Editing a nanobody against an archaeal tRNA methyltransferase

The starting design was a 124-residue nanobody modelled against tRNA (pseudouridine(54)-N(1))-methyltransferase from Candidatus Lokiarchaeota archaeon. All structures and outcomes here were predicted by computation, and none was measured.

Target sequence: MIVVDFLILLKSIINYTKKDIDRGETPQKIYTLCSIIRETFCLSYSIRKTNNLYLYFFDDHCAIKLIGSELRFLGSDERSQALLLNKAIDKFRERKPDRWMHSTPGIFVNYFKSYEFMLKDIFESQQASLIFIEYSNNTNKRPKNSSLKTILIESDYPNLFFLVPIFNITEENPGFIGELNSIIHPLTFLAFPNLHKPQDKILYINFYLDSLELN

Starting design: QVQLVESGGGLVQAGGSLRLSCAASGRTFSTYYMGWFRQAPGKEREFVAAIDRRGDSTYYADSVKGRFTISRDNAKNTVYLQMNSLKPEDTAVYYCAAARNNFLLLSPDGYNYWGQGTQVTVSS

Folding the sequences together gives this model.
Amino acid sequence: MIVVDFLILLKSIINYTKKDIDRGETPQKIYTLCSIIRETFCLSYSIRKTNNLYLYFFDDHCAIKLIGSELRFLGSDERSQALLLNKAIDKFRERKPDRWMHSTPGIFVNYFKSYEFMLKDIFESQQASLIFIEYSNNTNKRPKNSSLKTILIESDYPNLFFLVPIFNITEENPGFIGELNSIIHPLTFLAFPNLHKPQDKILYINFYLDSLELN
Amino acid sequence: QVQLVESGGGLVQAGGSLRLSCAASGRTFSTYYMGWFRQAPGKEREFVAAIDRRGDSTYYADSVKGRFTISRDNAKNTVYLQMNSLKPEDTAVYYCAAARNNFLLLSPDGYNYWGQGTQVTVSS
Repeated sequence: MIVVDFLILLKSIINYTKKDIDRGETPQKIYTLCSIIRETFCLSYSIRKTNNLYLYFFDDHCAIKLIGSELRFLGSDERSQALLLNKAIDKFRERKPDRWMHSTPGIFVNYFKSYEFMLKDIFESQQASLIFIEYSNNTNKRPKNSSLKTILIESDYPNLFFLVPIFNITEENPGFIGELNSIIHPLTFLAFPNLHKPQDKILYINFYLDSLELN
Repeated sequence: QVQLVESGGGLVQAGGSLRLSCAASGRTFSTYYMGWFRQAPGKEREFVAAIDRRGDSTYYADSVKGRFTISRDNAKNTVYLQMNSLKPEDTAVYYCAAARNNFLLLSPDGYNYWGQGTQVTVSS
């Protein structure tokens, strides 16, 4: 009965159009984000209604949330995902949101000055344990790394909230880990030495949790 | 929803010790991160100590490190603050607080539930 949420940390919005999608010219970073959406929510014949996905674009201050229990039009194909994502980006750009604004069913957009303000908003009423997923596999630099098994044993309770960078945020902002250490206590690091793509890390987490619920 | 009731406050001379207790009722105590805060007259509520859900990680304000110890007993639904080597500047109302997550635990902003407080007065 563990609820799993993901906050994807992105540098900036990548522009693309419906014509780009139709021509097979969707940018690679958008294909990556579509894969993340698919691995978060998609099952063979259903949607993981207990999962939520949050996106934060640092340069744009853009926040997007996809609420699994409210999603209605999400297909398993990249075209469907790219179109839904583009509609949300367009909604954000129409005017600066001052609250979570509805895009399509289950998808909302907002503006936050920083990811910290977004987390304050999300966690005003939610119970969760925030866990940072390493971007690089260089785990020698961390004072404490954990395994998914250890995190779950220590988590008798319900919500895991994973922070997932998809760009080299510590290279771009050397103080970022210090910022996290000032706001998350304890700050737990989770590394996947043999998984390099963020969507593969998400798939592994979901698969591992599925195996526990079958017991 | 959790209800928090502090006890163990009182008057003590400088250099003395007190142990504060915070009894929790309602939902399962072991799901919450716990903190102690204090507020002196005319001042803002300030962080004192925090403890994770299992008691494995603890955090302290610099002004109390080495003198105060936070602990918890999940079987008794209780969190404690052992205060040693008390100073007059420790005089305040002490509040127990509970948080649903590990975000902003060194700030009042991270806490969802608060007790009514217990007075600690340290005389010189």

Numbering is sequential along each chain, with no antibody scheme. The binder's third loop, CDR3, made most of the contacts, setting Phe103 against target helices and pairing its backbone with target Ile183 and His185. CDR1 reached target Gln127 and Ser129, while CDR2 lay near target Glu154 and His185. Each variant was built on, and compared with, the best design so far, called the baseline.

1. L104G+L106G+N112D edited CDR3, where Leu104 lay against target Lys120 and Ile183, Leu106 rested on target His185, and Asn112 grazed target Phe123 and Glu124. The variant scored far below the baseline and could not be placed reliably. Two glycines may have removed packing and loosened the loop, though no edit was isolated.

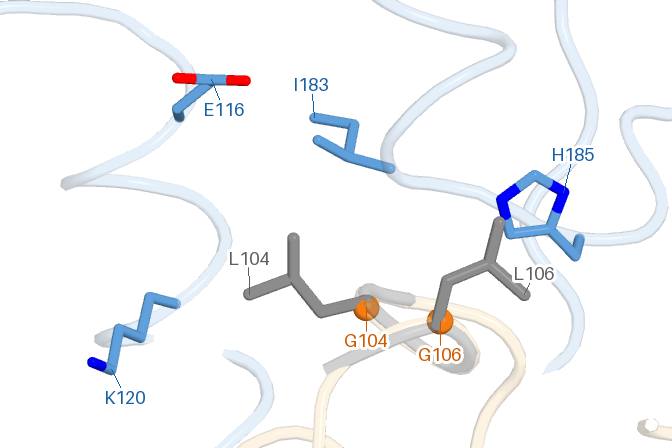
L104G+L106G, with old side chains gray, new ones orange, and target residues including Lys120, Ile183 and His185 blue. Throughout, dashed lines are the polar contacts of just the one model drawn; only those that persist from model to model count as bonds in the text.

2. F103M replaced the CDR3 ring nestled among target Glu116, Leu119, Lys120, Phe123, Leu130 and Ile183. It scored far below the baseline. No dependable pose emerged, suggesting that flexible methionine, although hydrophobic, could not substitute for a rigid ring in this largely nonpolar pocket.

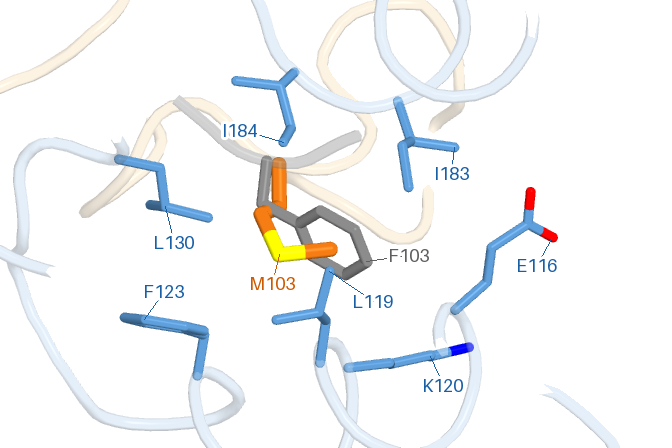
F103M among target Leu119, Phe123, Leu130 and Ile183.

3. F103I put a branched side chain in place of the same pocket-filling ring. The result was far below the baseline, with the binder's position uncertain. Together with methionine, this suggested that the pocket selected for shape as well as hydrophobicity.

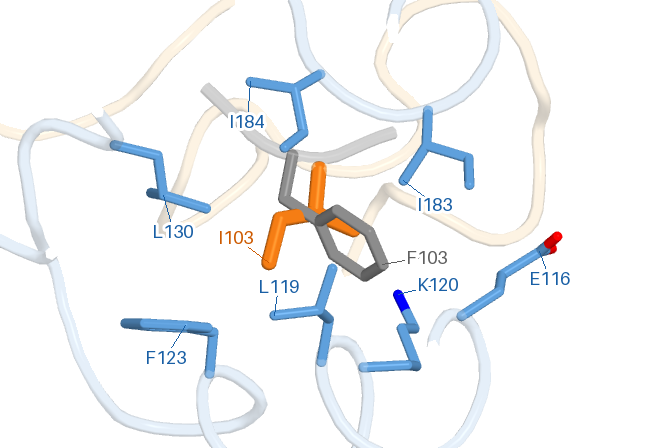
F103I among target Leu119, Phe123, Leu130 and Ile183.

4. T31M+N102H+L104V spanned CDR1 and CDR3. Thr31 had hydrogen-bonded to target Gln127, Asn102 to the backbone of target Leu130, His185 and Pro186, and Leu104 to that of target Ile183. This variant scored far below the baseline and lacked a credible pose. Histidine may have fitted poorly into asparagine's bonding network, but any of the edits could have contributed.

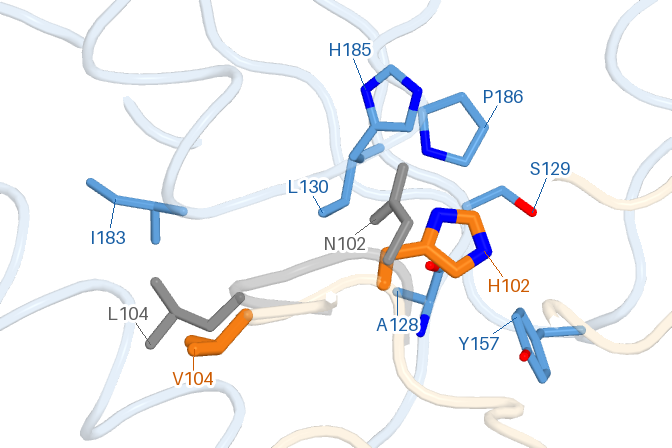
N102H+L104V near target Leu130, Ile183, His185 and Pro186.

5. Y32F+Y59F+N101S made one edit in each loop. Tyr32 had brushed target Gln127, Tyr59 leaned on target His185, and Asn101 met target Phe123 and Ala128 while bonding to the Gln126 backbone. The combination scored far above the baseline and replaced it. Phe32 still brushed Gln127, Phe59 added target Pro186, and Ser101 kept the packing without the bond. Binder Thr31 and Arg53 also each lost a hydrogen bond. A smaller residue at 101 or a less polar ring at 59 may have improved the fit, but their effects were not separated.

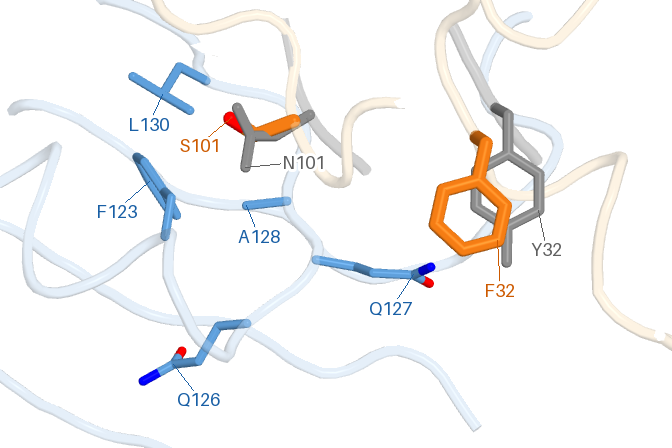
N101S+Y32F near target Phe123, Gln126, Gln127 and Ala128.

6. L106T made the CDR3 residue resting on target His185 smaller and more polar. It scored below the baseline. Thr106 kept that contact and binder Asn102 gained packing there, so perhaps leucine simply covered the histidine ring better.

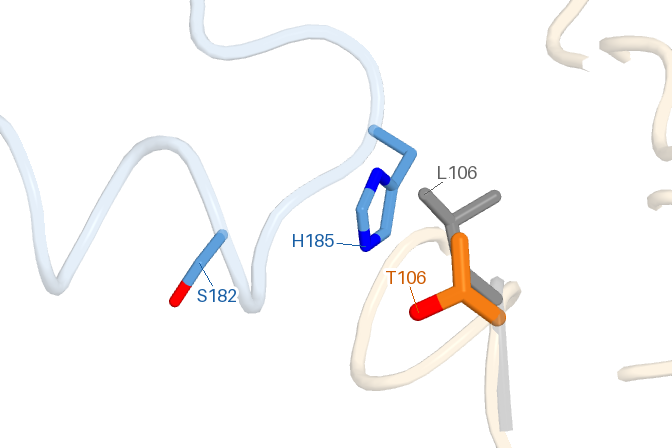
L106T beside target Ser182 and His185.

7. S101N+L104G+L106R changed CDR3 residues touching target Phe123 and Ala128, Ile183, and His185, respectively. The variant fell far below the baseline, with no trustworthy placement. Losing both leucines probably stripped away nonpolar contact, and the effect of restoring asparagine could not be separated.

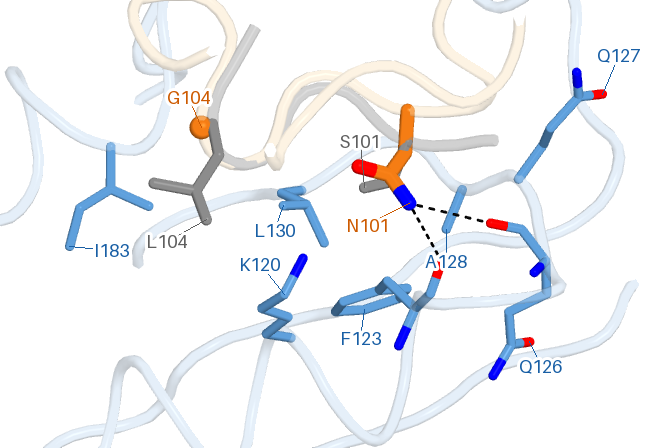
S101N+L104G near target Phe123, Ala128 and Ile183.

8. N102D put a charge on the CDR3 residue that bonded to the backbone of target Leu130 and Pro186. It scored far below the baseline and gave no reliable pose. Aspartate has nearly asparagine's shape, but its side chain cannot donate hydrogen bonds and is costly to bury, either of which could explain the drop.

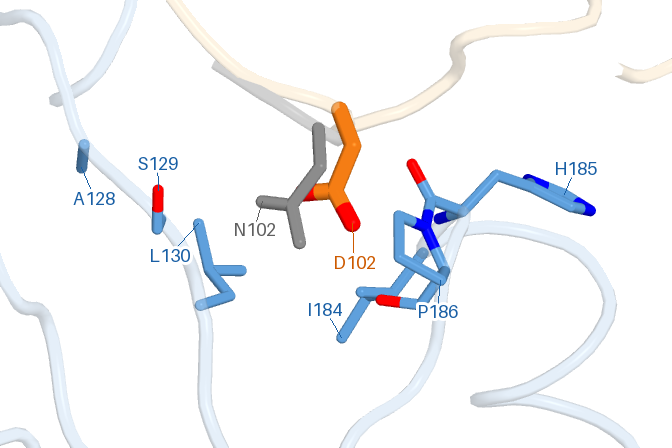
N102D laid onto the earlier pose, near target Leu130, His185 and Pro186.

9. F59H+L106N+N112L changed Phe59 and Leu106, both against target His185, and Asn112, at the fringe of target Phe123 and Glu124. The variant came in far below the baseline, its placement unresolved. More polar neighbors may have suited His185 poorly, though the edit at 112 could also have mattered.

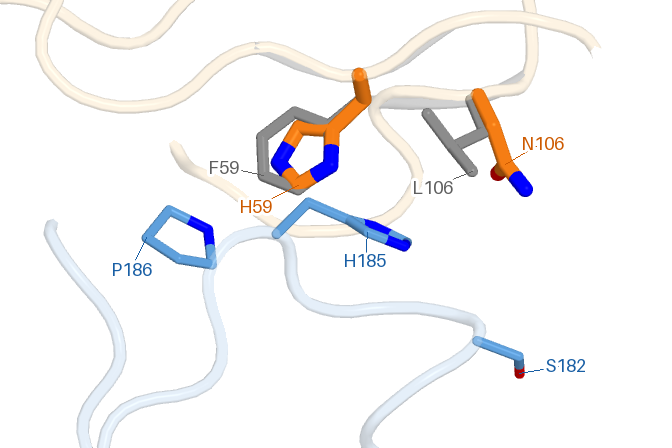
F59H+L106N overlaid on the earlier pose, beside target His185 and Pro186.

10. R53W+F59T+R100Q altered CDR2 and CDR3. Arg53 had bonded to target Ala128 and Ser129, Phe59 covered target His185 and Pro186, and Arg100 ran along target Glu124 to Ala128. This scored far below the baseline. Trp53 kept the Ser129 bond and reached target Ile151 and Pro158, but Thr59 only skimmed His185, and Gln100 lost Glu124, Ser125 and Gln126. Those losses plausibly outweighed the new contacts.

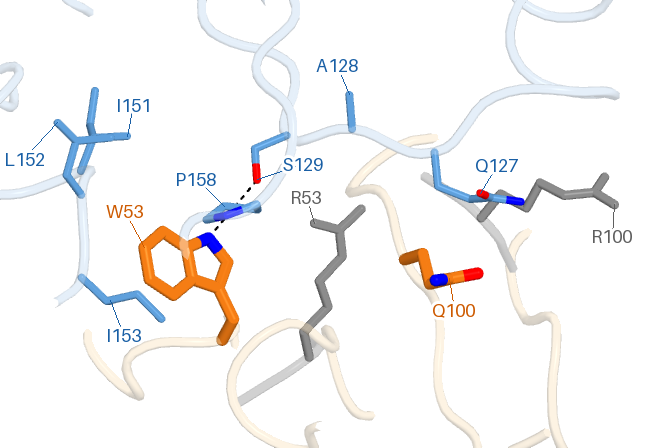
R53W+R100Q near target Gln127, Ser129, Ile151 and Pro158.

11. L106F exchanged the leucine on target His185 for an aromatic ring. The variant scored below the baseline. The contact persisted and binder Asn112 gained a bond to the target Phe123 backbone, so the contacts did not explain the decline.

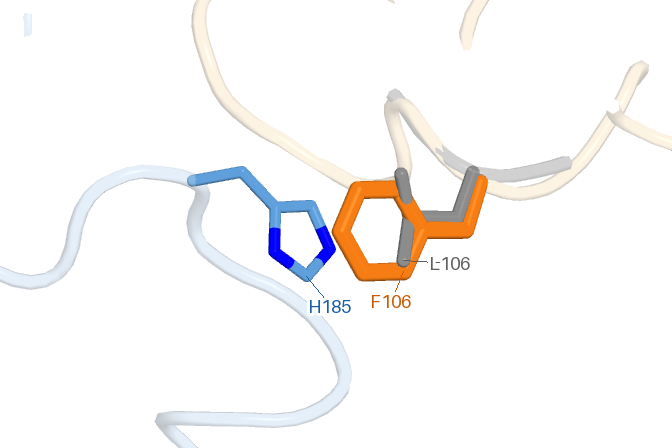
L106F beside target His185.

12. L106V shortened the same leucine against target His185 while keeping it nonpolar. It landed below the baseline. Valine still touched the histidine, suggesting that leucine's length and shape mattered beyond merely making contact.

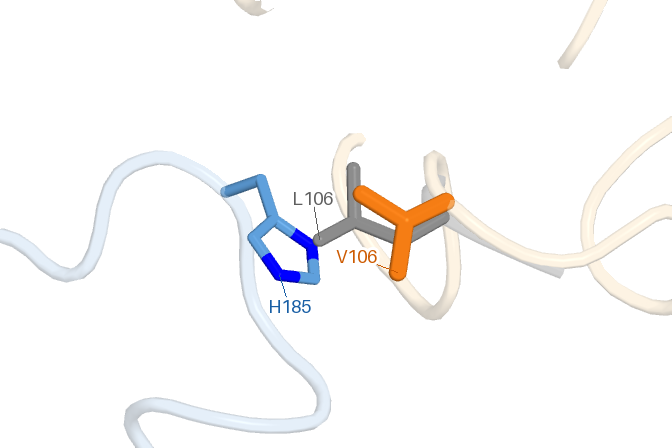
L106V beside target His185.

13. R53L replaced the CDR2 arginine that bonded to target Ala128 and Ser129 and lay against target Tyr157. It scored above the baseline and was carried forward. Leu53 instead met target Pro158, and binder Asp52 gained target Pro186, while binder Ser101 and Phe103 lost target Ala128 and Phe123, respectively. Nonpolar contact with proline may have been worth more than bonds that required partly dehydrating a charged group.

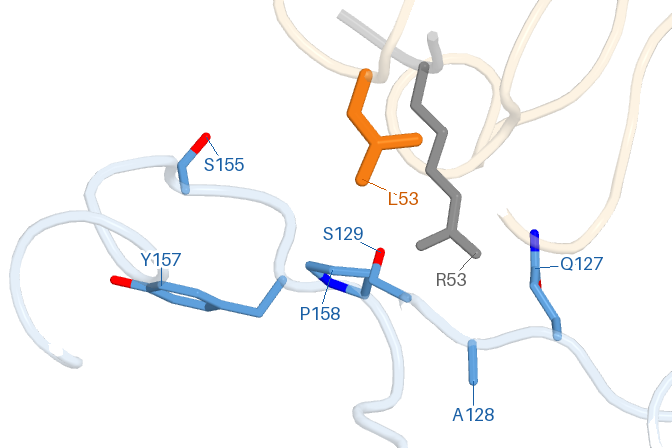
R53L near target Ala128, Ser129, Tyr157 and Pro158.

14. S101W greatly enlarged the CDR3 serine touching target Phe123. The variant scored far below the baseline, without a convincing pose. Tryptophan probably overfilled a space that had accommodated serine and asparagine.

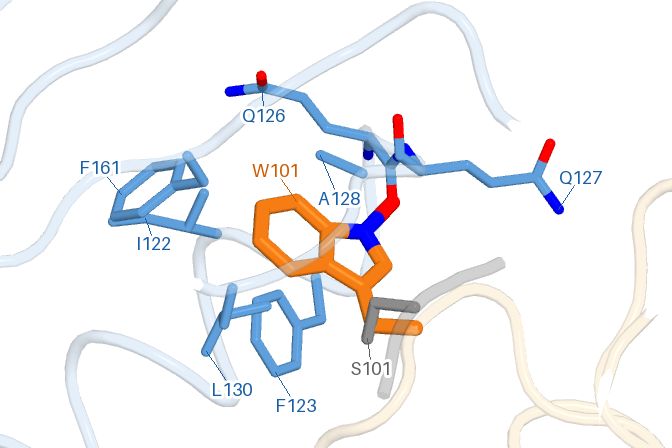
S101W among target Phe123, Gln126, Ala128 and Leu130.

15. T31H+S57V+F103E edited all three loops. Thr31 had bonded to target Gln127, Ser57 touched target Pro186, and Phe103 sat against target Leu119, Lys120 and Ile183. The outcome was far below the baseline, and no pose could be trusted. Placing a charge in the nonpolar pocket was the likeliest cause, though it was not tested alone.

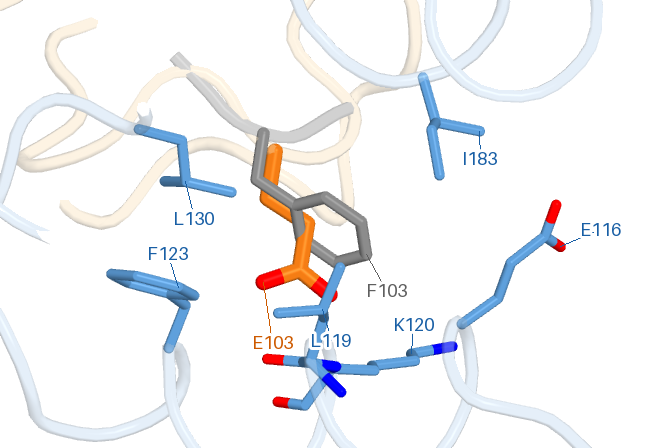
F103E laid onto the earlier pose, among target Leu119, Lys120 and Ile183.

16. L106V again shortened the leucine on target His185, now with binder Leu53 present. This time it scored far below the baseline. Val106 retained His185 and binder Asn102 gained packing on it, leaving the larger penalty unexplained by the contacts.

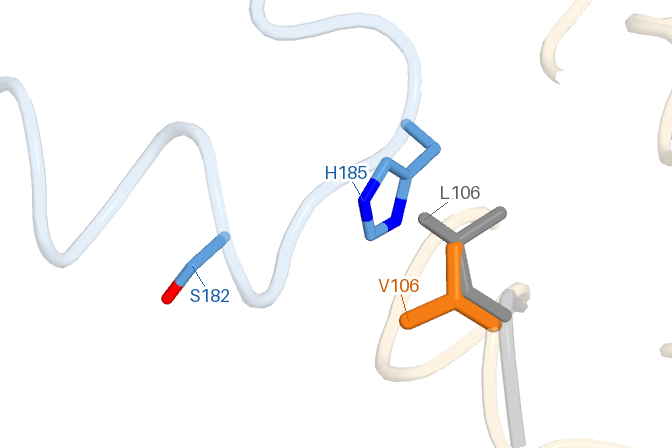
L106V beside target Ser182 and His185.

17. R100H changed the CDR3 arginine that lay along target Ser125 to Gln127 and bonded to the backbone of target Glu124 and Ala128. Scoring above the baseline, it became the new one. His100 kept those contacts and added a bond to the target Phe123 backbone, as did binder Asn112, while binder Phe103 regained Phe123. Binder Asp52 and Asn102 lost target Pro186 and Ile184, respectively. The compact, hydrogen-bonding ring may have seated CDR3 better at the end of the helix.

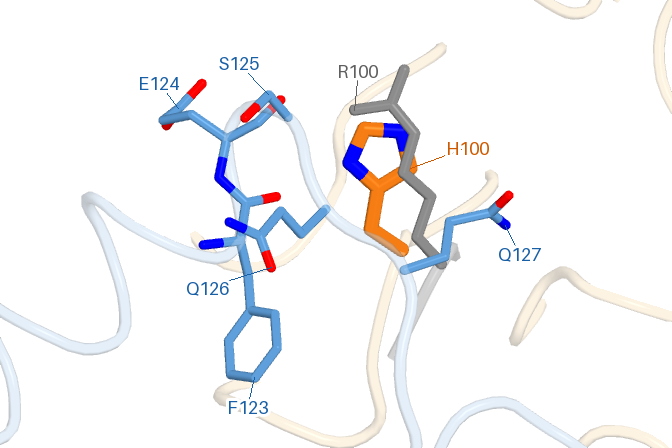
R100H along target Phe123, Glu124, Ser125, Gln126 and Gln127.

18. F32M+L104I+D109N changed Phe32 on target Gln127, Leu104 on target Ile183, and Asp109, by then scarcely reaching target Lys120. The variant scored far below the baseline. Met32 only grazed Gln127, Ile104 kept its contacts, Asn109 made a backbone hydrogen bond with Lys120, and binder Leu53 lost target Pro158. Poorer packing by CDR1 and CDR2, or the lost negative charge near lysine, may have been responsible.

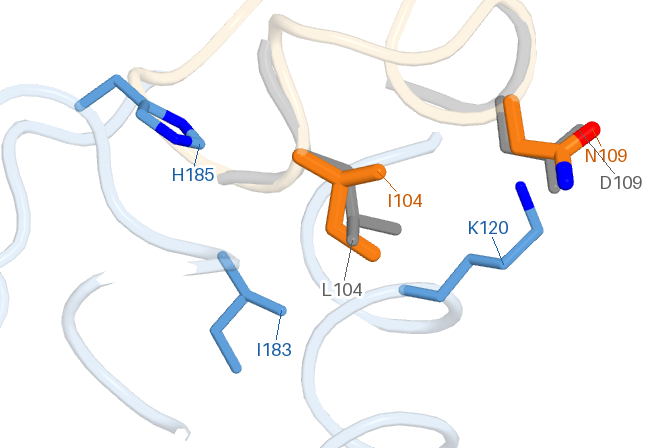
L104I+D109N near target Lys120, Ile183 and His185.

The best design was variant 17, carrying Y32F+R53L+Y59F+R100H+N101S. It scored far above the start, and its interface was predicted with confidence.

Final design: QVQLVESGGGLVQAGGSLRLSCAASGRTFSTFYMGWFRQAPGKEREFVAAIDLRGDSTFYADSVKGRFTISRDNAKNTVYLQMNSLKPEDTAVYYCAAAHSNFLLLSPDGYNYWGQGTQVTVSS

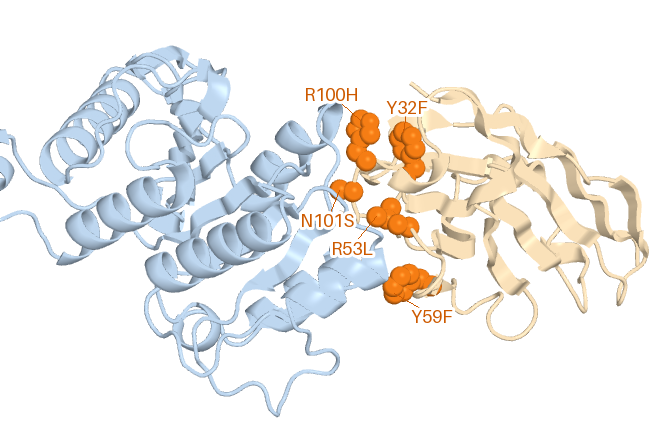
The whole final complex, with the target pale blue, the binder pale orange, and side chains that differ from the start as orange spheres.

The predictions favored an interface carried by CDR3, with binder Phe103 in the pocket around target Leu119, Phe123, Leu130 and Ile183, and a neutral Asn102 bonding to the target backbone. Leucine at binder position 106, against target His185, outscored smaller, more polar and aromatic replacements. Binder Leu104 was also retained, although it was only ever edited alongside other positions.

Around that core, the predictions preferred binder His100 at the helix end and Leu53 against target Pro158. A small Ser101, with Phe32 and Phe59, was favored as a set. The edits to avoid were those that removed the ring at binder position 103, put a negative charge at 102, added great bulk at 101 or replaced the leucine at 106. Fit appeared to matter more than the number of hydrogen bonds, since designs could lose bonds and still score higher.